Engineer: An exposed isoleucine sits on a helix in this site on an Aspergillaceae acylphosphatase, with charged side chains nearby.

The target is: MADLVQILFSVSGSVQGPTLIIYRDFTQKAAVRQKLKGWCRNTTCGRVEGEVQGDQAAMKKFLQEIDKGPRMSHVVKVEKKNMEPHEREDSFEVLRTGESMFHSGS

The starting nanobody, numbered sequentially rather than by an antibody scheme, is: QVQLVESGGGLVQPGGSLRLSCAASGFTFRDYSFIWVRQAPGKGPEWIAYINDDGDTSRDDSTKGRFTISRDNAKNTLYLQMTSLKPEDTALYYCARLDPYDYDIDYRGPGTQVTVSS

In silico complex, binder last:
């Protein structure tokens, strides 16, 4: 309980060329390095969103990495919602593109 | 020693096609993601196509689906198939390897010139 956290996140920024899919793949690799569980995906409105669960210290490092992002990504904003942790598989997956959990289409 | 060497560029008429190749050596090719970048004189670099280590791809909408990236892990070679070429596609085209940690370019080739002119 005290060490386990779960967050929904949404990242917006510059989306030039293939940068959005590069950022999605960067996000997945960062989560795996920190041994976090969950998923990420692109959204139809041009964000990278996902759900991430794990140790609080690992989560802090992960959020710092995605806020910085690859040099070419130009991250503008990272939005977060805390969630009650639930049991899940020991994996971090890339899912198909879907609609934003944070924003209805604009 | 990491090397990326492009080939397949040249002079082509508008509407033509070219297939660029990027021969890689000095590293485990299948473990890396790659991009094709183009740069015209006096312009900034433009990232036009991406392929990850699992073969999933993305491309820049500005090329309107005319360019397709692919890889052959058995030959350690990256490709860019270009079709319906236009004068505005004239540029130096180079391949680049992405660092698996930070996804910045860590190595690039010298490039191959593509010139689209009648």
């Amino acid at each position: 309980m005290a060490d386990l956290v779960q967050i929904l996140f949404s990242v917006s920024g510059s989306v030039q060329g293939p940068t959005l899919i590069i950022y999605r793949d960067f996000t997945q690799k960062a989560a795996v390095r920190q041994k976090l569980k969950g998923w990420c995906r692109n959204t139809t409105c041009g964000r990278v969103e996902g759900e991430v669960q794990g140790d609080q210290a690992a989560m802090k490092k992960f959020l710092q990495e995605i806020d910085k992002g690859p040099r070419m990504s130009h991250v503008v904003k990272v939005e977060k919602k805390n969630m009650e942790p639930h049991e899940r598989e020991d994996s971090f997956e890339v899912l198909r593109t879907g609609e934003s959990m944070f924003h209805s289409g604009s | 020693q990491v090397q990326l060497v492009e080939s397949g560029g040249g002079l082509v008429q508008p509407g033509g096609s070219l297939r660029l190749s990027c021969a890689a050596s000095g590293f485990t090719f299948r473990d890396y993601s790659f991009i094709w970048v183009r740069q015209a004189p006096g312009k900034g670099p433009e990232w036009i196509a991406y392929i990850n280590d699992d073969g999933d791809t993305s491309r820049d909408d500005s090329t309107k689906g005319r360019f397709t990236i692919s890889r052959d892990n058995a030959k350690n070679t990256l490709y860019l198939q270009m079709t319906s070429l236009k004068p505005e596609d004239t540029a130096l085209y180079y391949c680049a390897r992405l660092d698996p940690y930070d996804y910045d370019i860590d190595y690039r080739g010298p490039g191959t010139q593509v010139t689209v002119s009648s």

Analyst: The structures and binding outcomes here are all computational estimates, and none has been measured.

Engineer: In the binder's CDR3, Y101 touches target R33, and Y103 lies against target I22, D25, F26, K29 and P70. CDR2's R59 has no stable contact. Does R59G/Y101E/Y103F strengthen the hold?

Analyst: Yes, predicted binding strengthens, and this becomes the parent sequence. E101 stays against target R33, F103 keeps the helix contacts but not P70, and G59 grazes target G17 and P18. An acid may suit the nearby arginine, though no mutation can be credited alone.

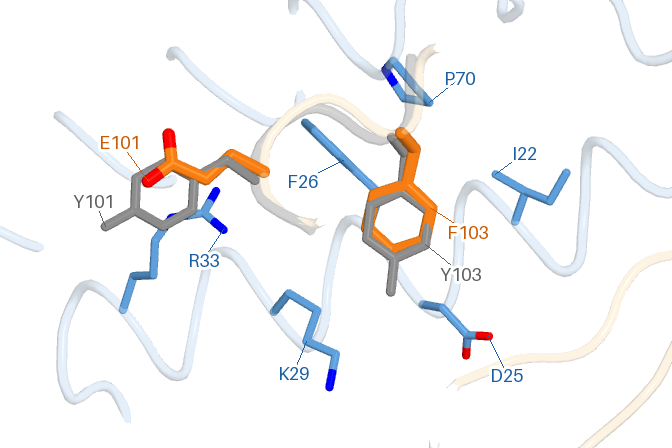
Y103F and Y101E near target I22, F26 and R33, with old side chains gray, new ones orange and target residues blue. Dashes in these pictures mark polar contacts in a single prediction; a bond that most other predictions lack is treated as absent in the text.

Engineer: Binder D56 forms a salt bridge with target R24, and F103 covers the helix. Would D56N/F103H hurt the grip?

Analyst: Yes, modelled binding weakens sharply. N56 loses the bridge, and H103 touches target I22, F26 and P70 but leaves D25 and K29. The lost charge and the smaller, more polar ring may both contribute.

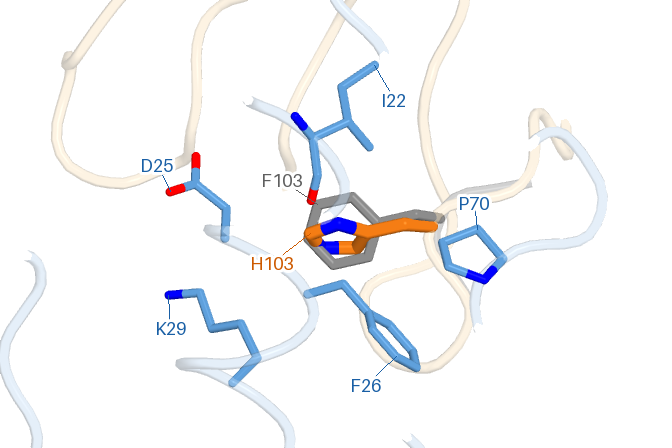
F103H beside target I22, D25, F26 and K29.

Engineer: CDR1's R30 has no lasting contact, and binder D102 skims target F26, P70 and R71. Is R30S/D102T a stronger or weaker candidate?

Analyst: Stronger, by prediction, so it becomes the parent sequence. S30 stays clear, T102 brushes target F26 and P70, and binder F103 gains target P70. Removing a charge beside that nonpolar patch may help the ring settle.

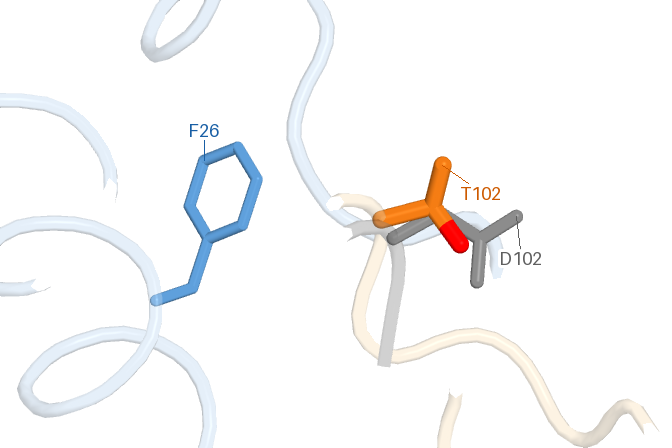
D102T near target F26.

Engineer: Binder Y50 rests on target P18, I21 and I22 and hydrogen-bonds to D25. Binder G59 grazes the target's P18 loop, while D104 holds target R71 by a salt bridge and a bond to its backbone. Tell me whether Y50F/G59S/D104E affects binding.

Analyst: It seems to: predicted binding weakens greatly. E104 keeps both bonds and S59 still only grazes, but F50 loses target D25 and P18. The missing hydroxyl is the likeliest cause, though it isn't isolated.

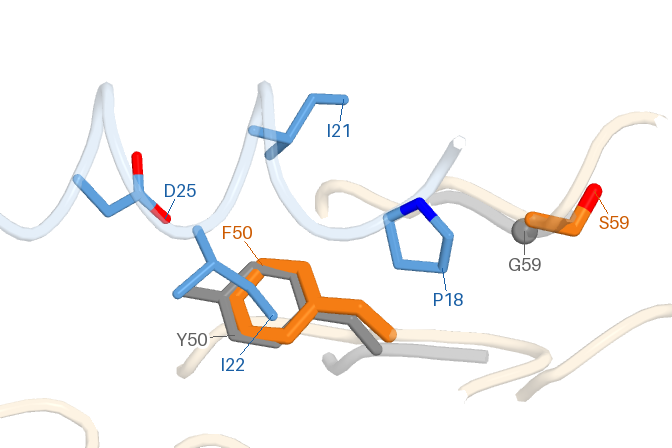
Y50F and G59S with target P18, I21, I22 and D25.

Engineer: Binder D56 and D104 pair with target R24 and R71, and F103 sits on the helix. Does D56L/F103V/D104N strengthen the hold?

Analyst: No, computed binding gets far weaker, and the binder has no reliable placement. Removing two acids and a ring plausibly takes away too much support.

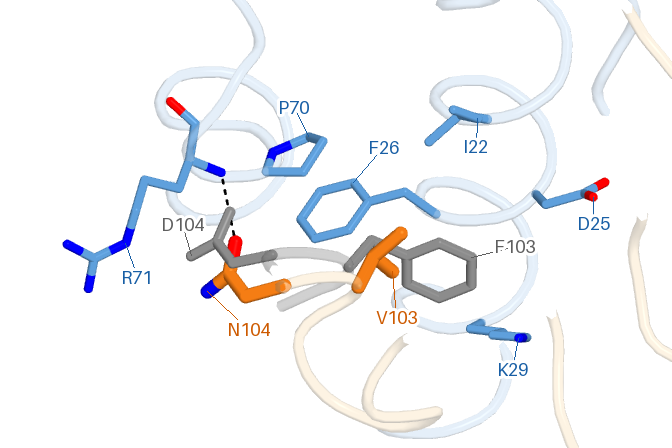
F103V and D104N with target I22, F26 and R71.

Engineer: Binder Y50 bonds to target D25, while L98 just reaches target I22. Would Y50N/L98Y hurt the grip?

Analyst: Yes, it is expected to weaken binding severely. The pose is too uncertain to read contacts from. Asparagine may be too short to replace tyrosine, or the new ring may crowd the interface.

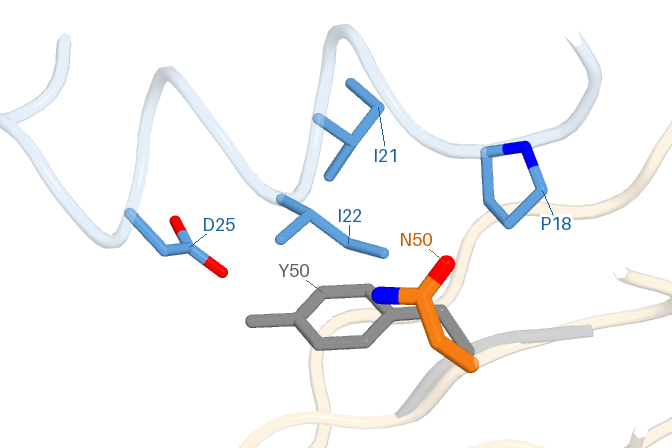
Y50N laid onto the parent's pose, by target P18, I21, I22 and D25.

Engineer: Binder E101 leans on target R33, and D104 bonds to target R71. Is E101D/D104L stronger or weaker?

Analyst: Much weaker, the prediction suggests. D101 gains a salt bridge and a backbone hydrogen bond with R33, but L104 merely rests against R71, and binder F103 loses target P70. The new bonds apparently cannot repay those losses.

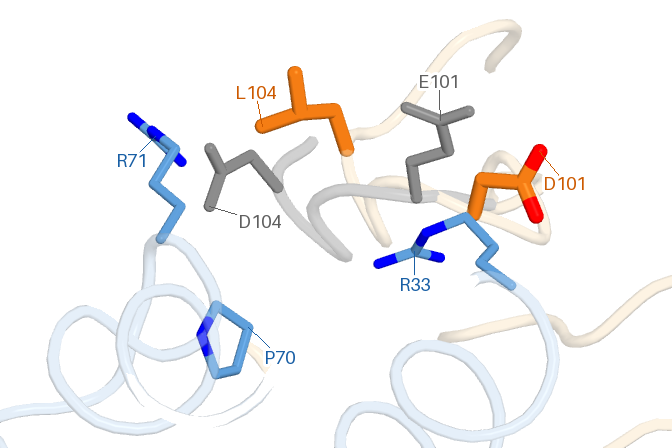
E101D and D104L with target R33, P70 and R71.

Engineer: In CDR2, Y50 and D56 bond to target D25 and R24 respectively. Tell me whether Y50V/D56F affects binding.

Analyst: It appears to: modelled binding weakens. V50 keeps the nonpolar contacts and F56 brushes target I21, but both bonds go, as does binder D53's salt bridge to target K29. Nonpolar contact alone seems insufficient here.

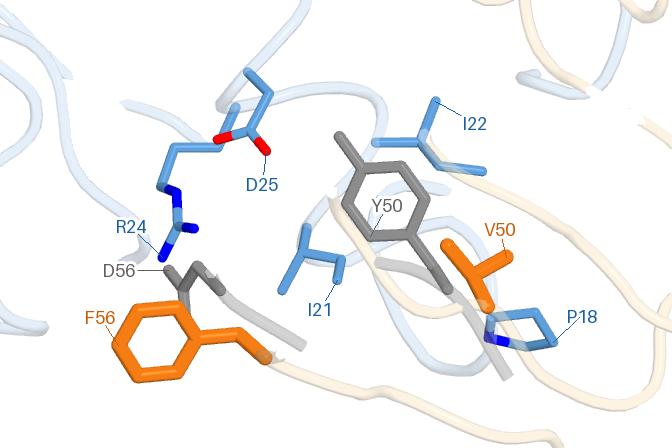
Y50V and D56F near target I21, R24 and D25.

Engineer: Binder Y50 and D104 bond to target D25 and R71, and T102 skims target F26 and P70. Does Y50I/T102L/D104Y strengthen the hold?

Analyst: No, predicted binding gets weaker. I50 keeps target P18, I21 and I22, L102 stays peripheral, and Y104 lies against R71. Losing the bonds to D25 and R71 probably matters.

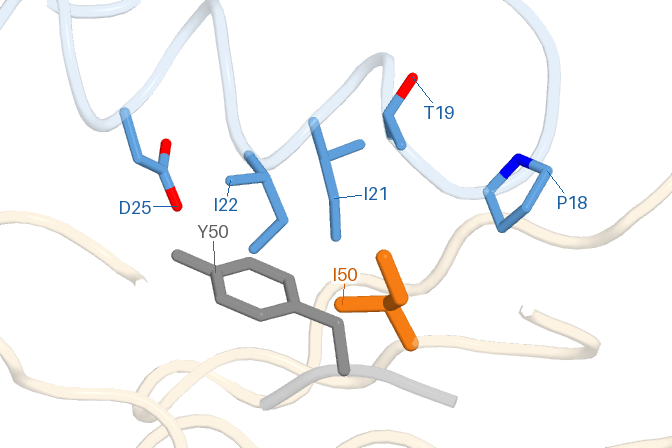
Y50I among target P18, I21, I22 and D25.

Engineer: Would D56N/D104P, replacing the acids paired with target R24 and R71, hurt the grip?

Analyst: Yes, computed binding falls steeply, with no dependable pose. Neither replacement can form a salt bridge, and proline may also distort CDR3.

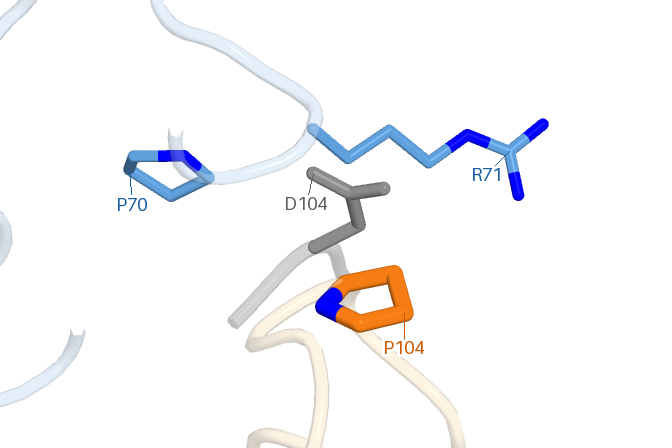
D104P beside target P70 and R71.

Engineer: Binder Y50 and F103 both touch target I22 and D25. Is Y50D/F103M stronger or weaker?

Analyst: Weaker, as modelled. M103 preserves the ring's contacts, while D50 bonds to the backbone of target T19 and leaves I21 and D25. Binder D53 also loses target K29. An acid is probably a poor neighbour for D25.

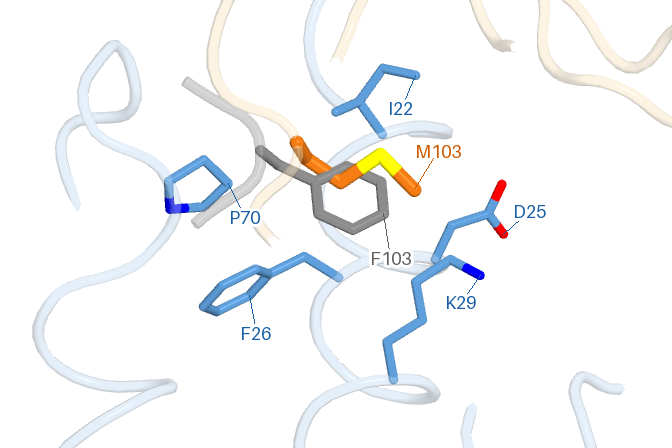
F103M against target I22, F26, K29 and P70.

Engineer: Binder P100 lightly touches target K29 and R33, and I105 has no regular partner. Tell me whether P100D/I105P affects binding.

Analyst: It seems to: predicted binding improves, and this mutant becomes the parent sequence. D100 only grazes R33, P105 stays clear, and binder L98 now meets target I22. The contacts explain little; loop shape or added negative charge may help.

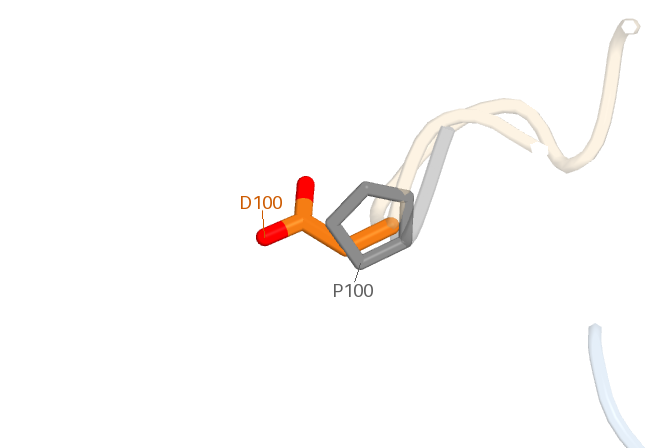
P100D, with no target residue close enough to draw.

Engineer: Binder D54 makes no stable contact, while D104 holds target R71. Does D54G/D104G strengthen the hold?

Analyst: No, binding is expected to get far weaker. G54 still has no partner, G104 hardly reaches R71, and binder L98 leaves target I22. Glycine removes the bonds to R71 and may loosen the loop too.

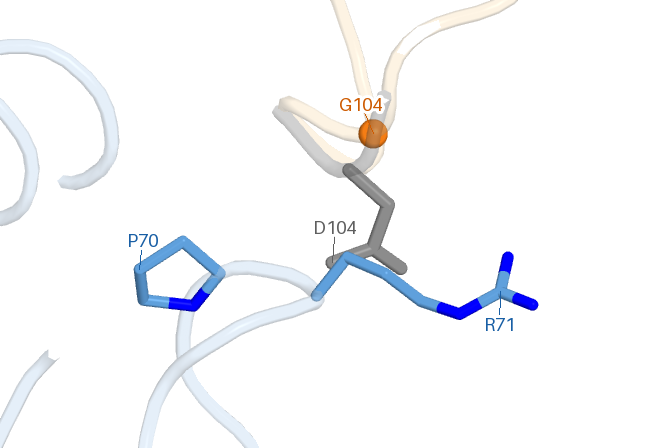
D104G near target P70 and R71.

Engineer: Binder S33 has no consistent contact, and G59 brushes target P18. Would S33N/G59R hurt the grip?

Analyst: Yes, it weakens predicted binding. Neither new side chain engages the target, so the contacts give no clear reason.

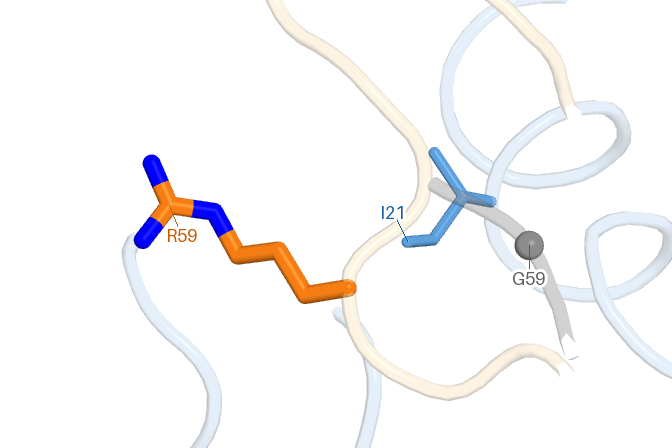
G59R near target I21, with the old binder laid onto the new pose.

Engineer: Binder I35 grazes target I22, S58 rests on target I21, and E101 on target R33. Is I35W/S58G/E101R stronger or weaker?

Analyst: Weaker, by computation. W35 reaches target P18, I22 and M72, but binder W47 loses I22 and binder Y50 loses P18. G58 makes only faint contact, and R101 stays against R33. The new bulk may displace useful neighbours, and the arginines may repel.

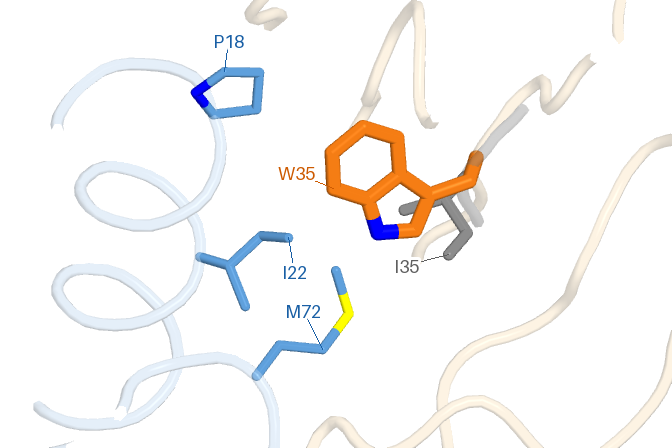
I35W with target P18, I22 and M72.

Engineer: Binder G59 and D100 skim target P18 and R33, while F103 spans the helix and target P70. Tell me whether G59D/D100L/F103I affects binding.

Analyst: It appears to: modelled binding drops sharply. D59 and L100 lack stable contacts, I103 keeps only target F26 and K29, and binder L98 loses target I22. A branched side chain probably covers this surface less well than a ring.

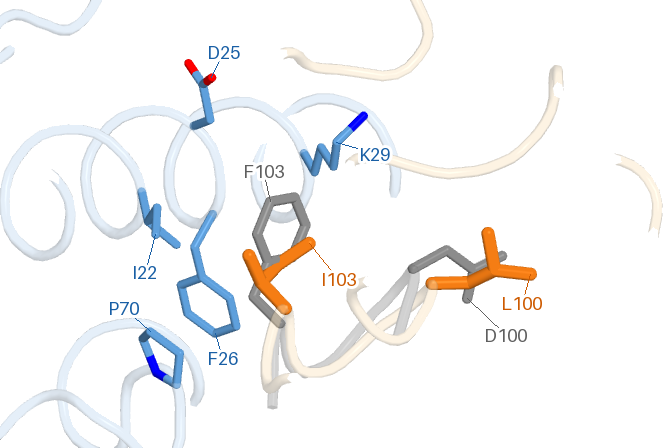
F103I and D100L with target I22, F26, K29 and P70.

Engineer: With binder F103 on that same patch and D104 bonded to target R71, does F103Y/D104F strengthen the hold?

Analyst: No, predicted binding gets much weaker. Y103 keeps only target I22 and F26, and F104 touches R71 without bonding. Tyrosine makes broad contact in the starting design, so the lost acid is the likelier cause.

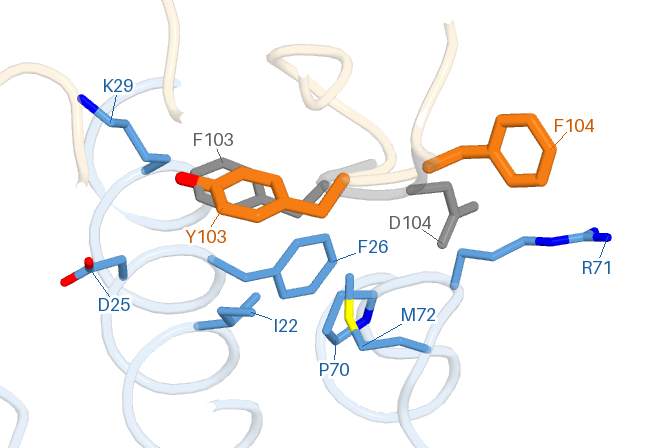
F103Y and D104F near target I22, F26 and R71.

Engineer: Binder Y50 bonds to target D25, and F103 lies across target I22, F26 and K29. Would Y50H/F103E hurt the grip?

Analyst: Yes, computed binding weakens greatly. H50 loses D25, and although E103 forms a salt bridge with K29, binder D53 loses its own. Placing a charge against I22 and F26 is probably costly as well.

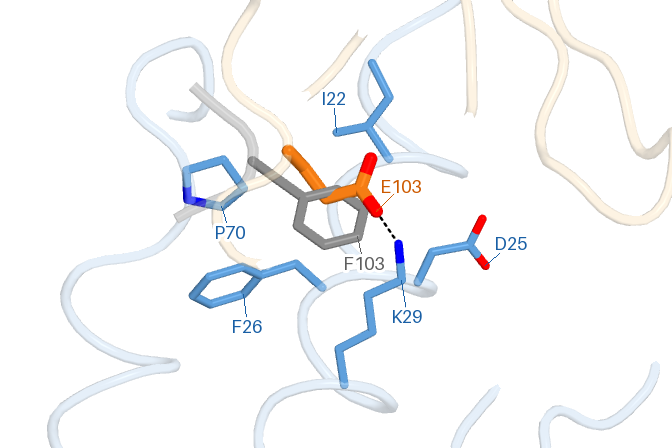
F103E beside target I22, F26, K29 and P70.

Engineer: Which design comes out best, and what does this target want?

Analyst: The best carries R30S/R59G/P100D/Y101E/D102T/Y103F/I105P. It is predicted to bind far better than the start, with a confidently modelled interface.

Its sequence is: QVQLVESGGGLVQPGGSLRLSCAASGFTFSDYSFIWVRQAPGKGPEWIAYINDDGDTSGDDSTKGRFTISRDNAKNTLYLQMTSLKPEDTALYYCARLDDETFDPDYRGPGTQVTVSS

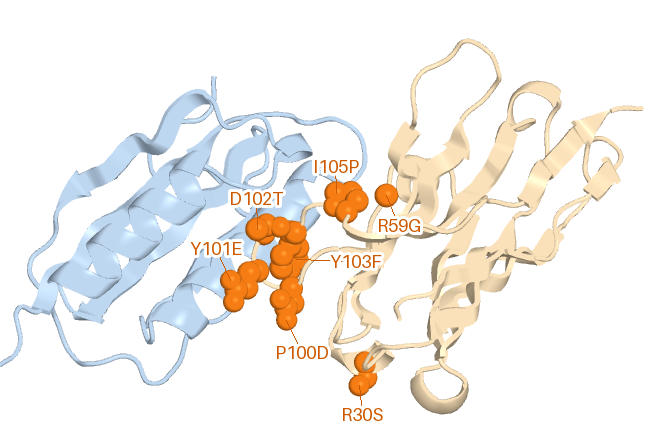
The final complex, with the target pale blue, the binder pale orange and side chains changed from the start as orange spheres.

Analyst: The predictions favor a largely aromatic cover over target I22, made by binder W47, Y50, L98 and F103. At binder position 50 they favor tyrosine, whose ring meets the nonpolar surface while its hydroxyl can reach target D25. At 103 they favor phenylalanine, spanning the helix and target P70, and at 104 aspartate, bonded to target R71.

Around that core, the favored binder keeps N52 bonded to target D25, D60 bonded to the backbone of target G17, and the acids D53, D56 and E101 facing target K29, R24 and R33. The predicted gains come from sets of mostly peripheral mutations that make the binder more negative overall. Because mutations always come in groups, each preference is an inference, but the predictions argue against replacing Y50, removing the acid at 56 or 104, or putting a branched or strongly polar side chain at 103.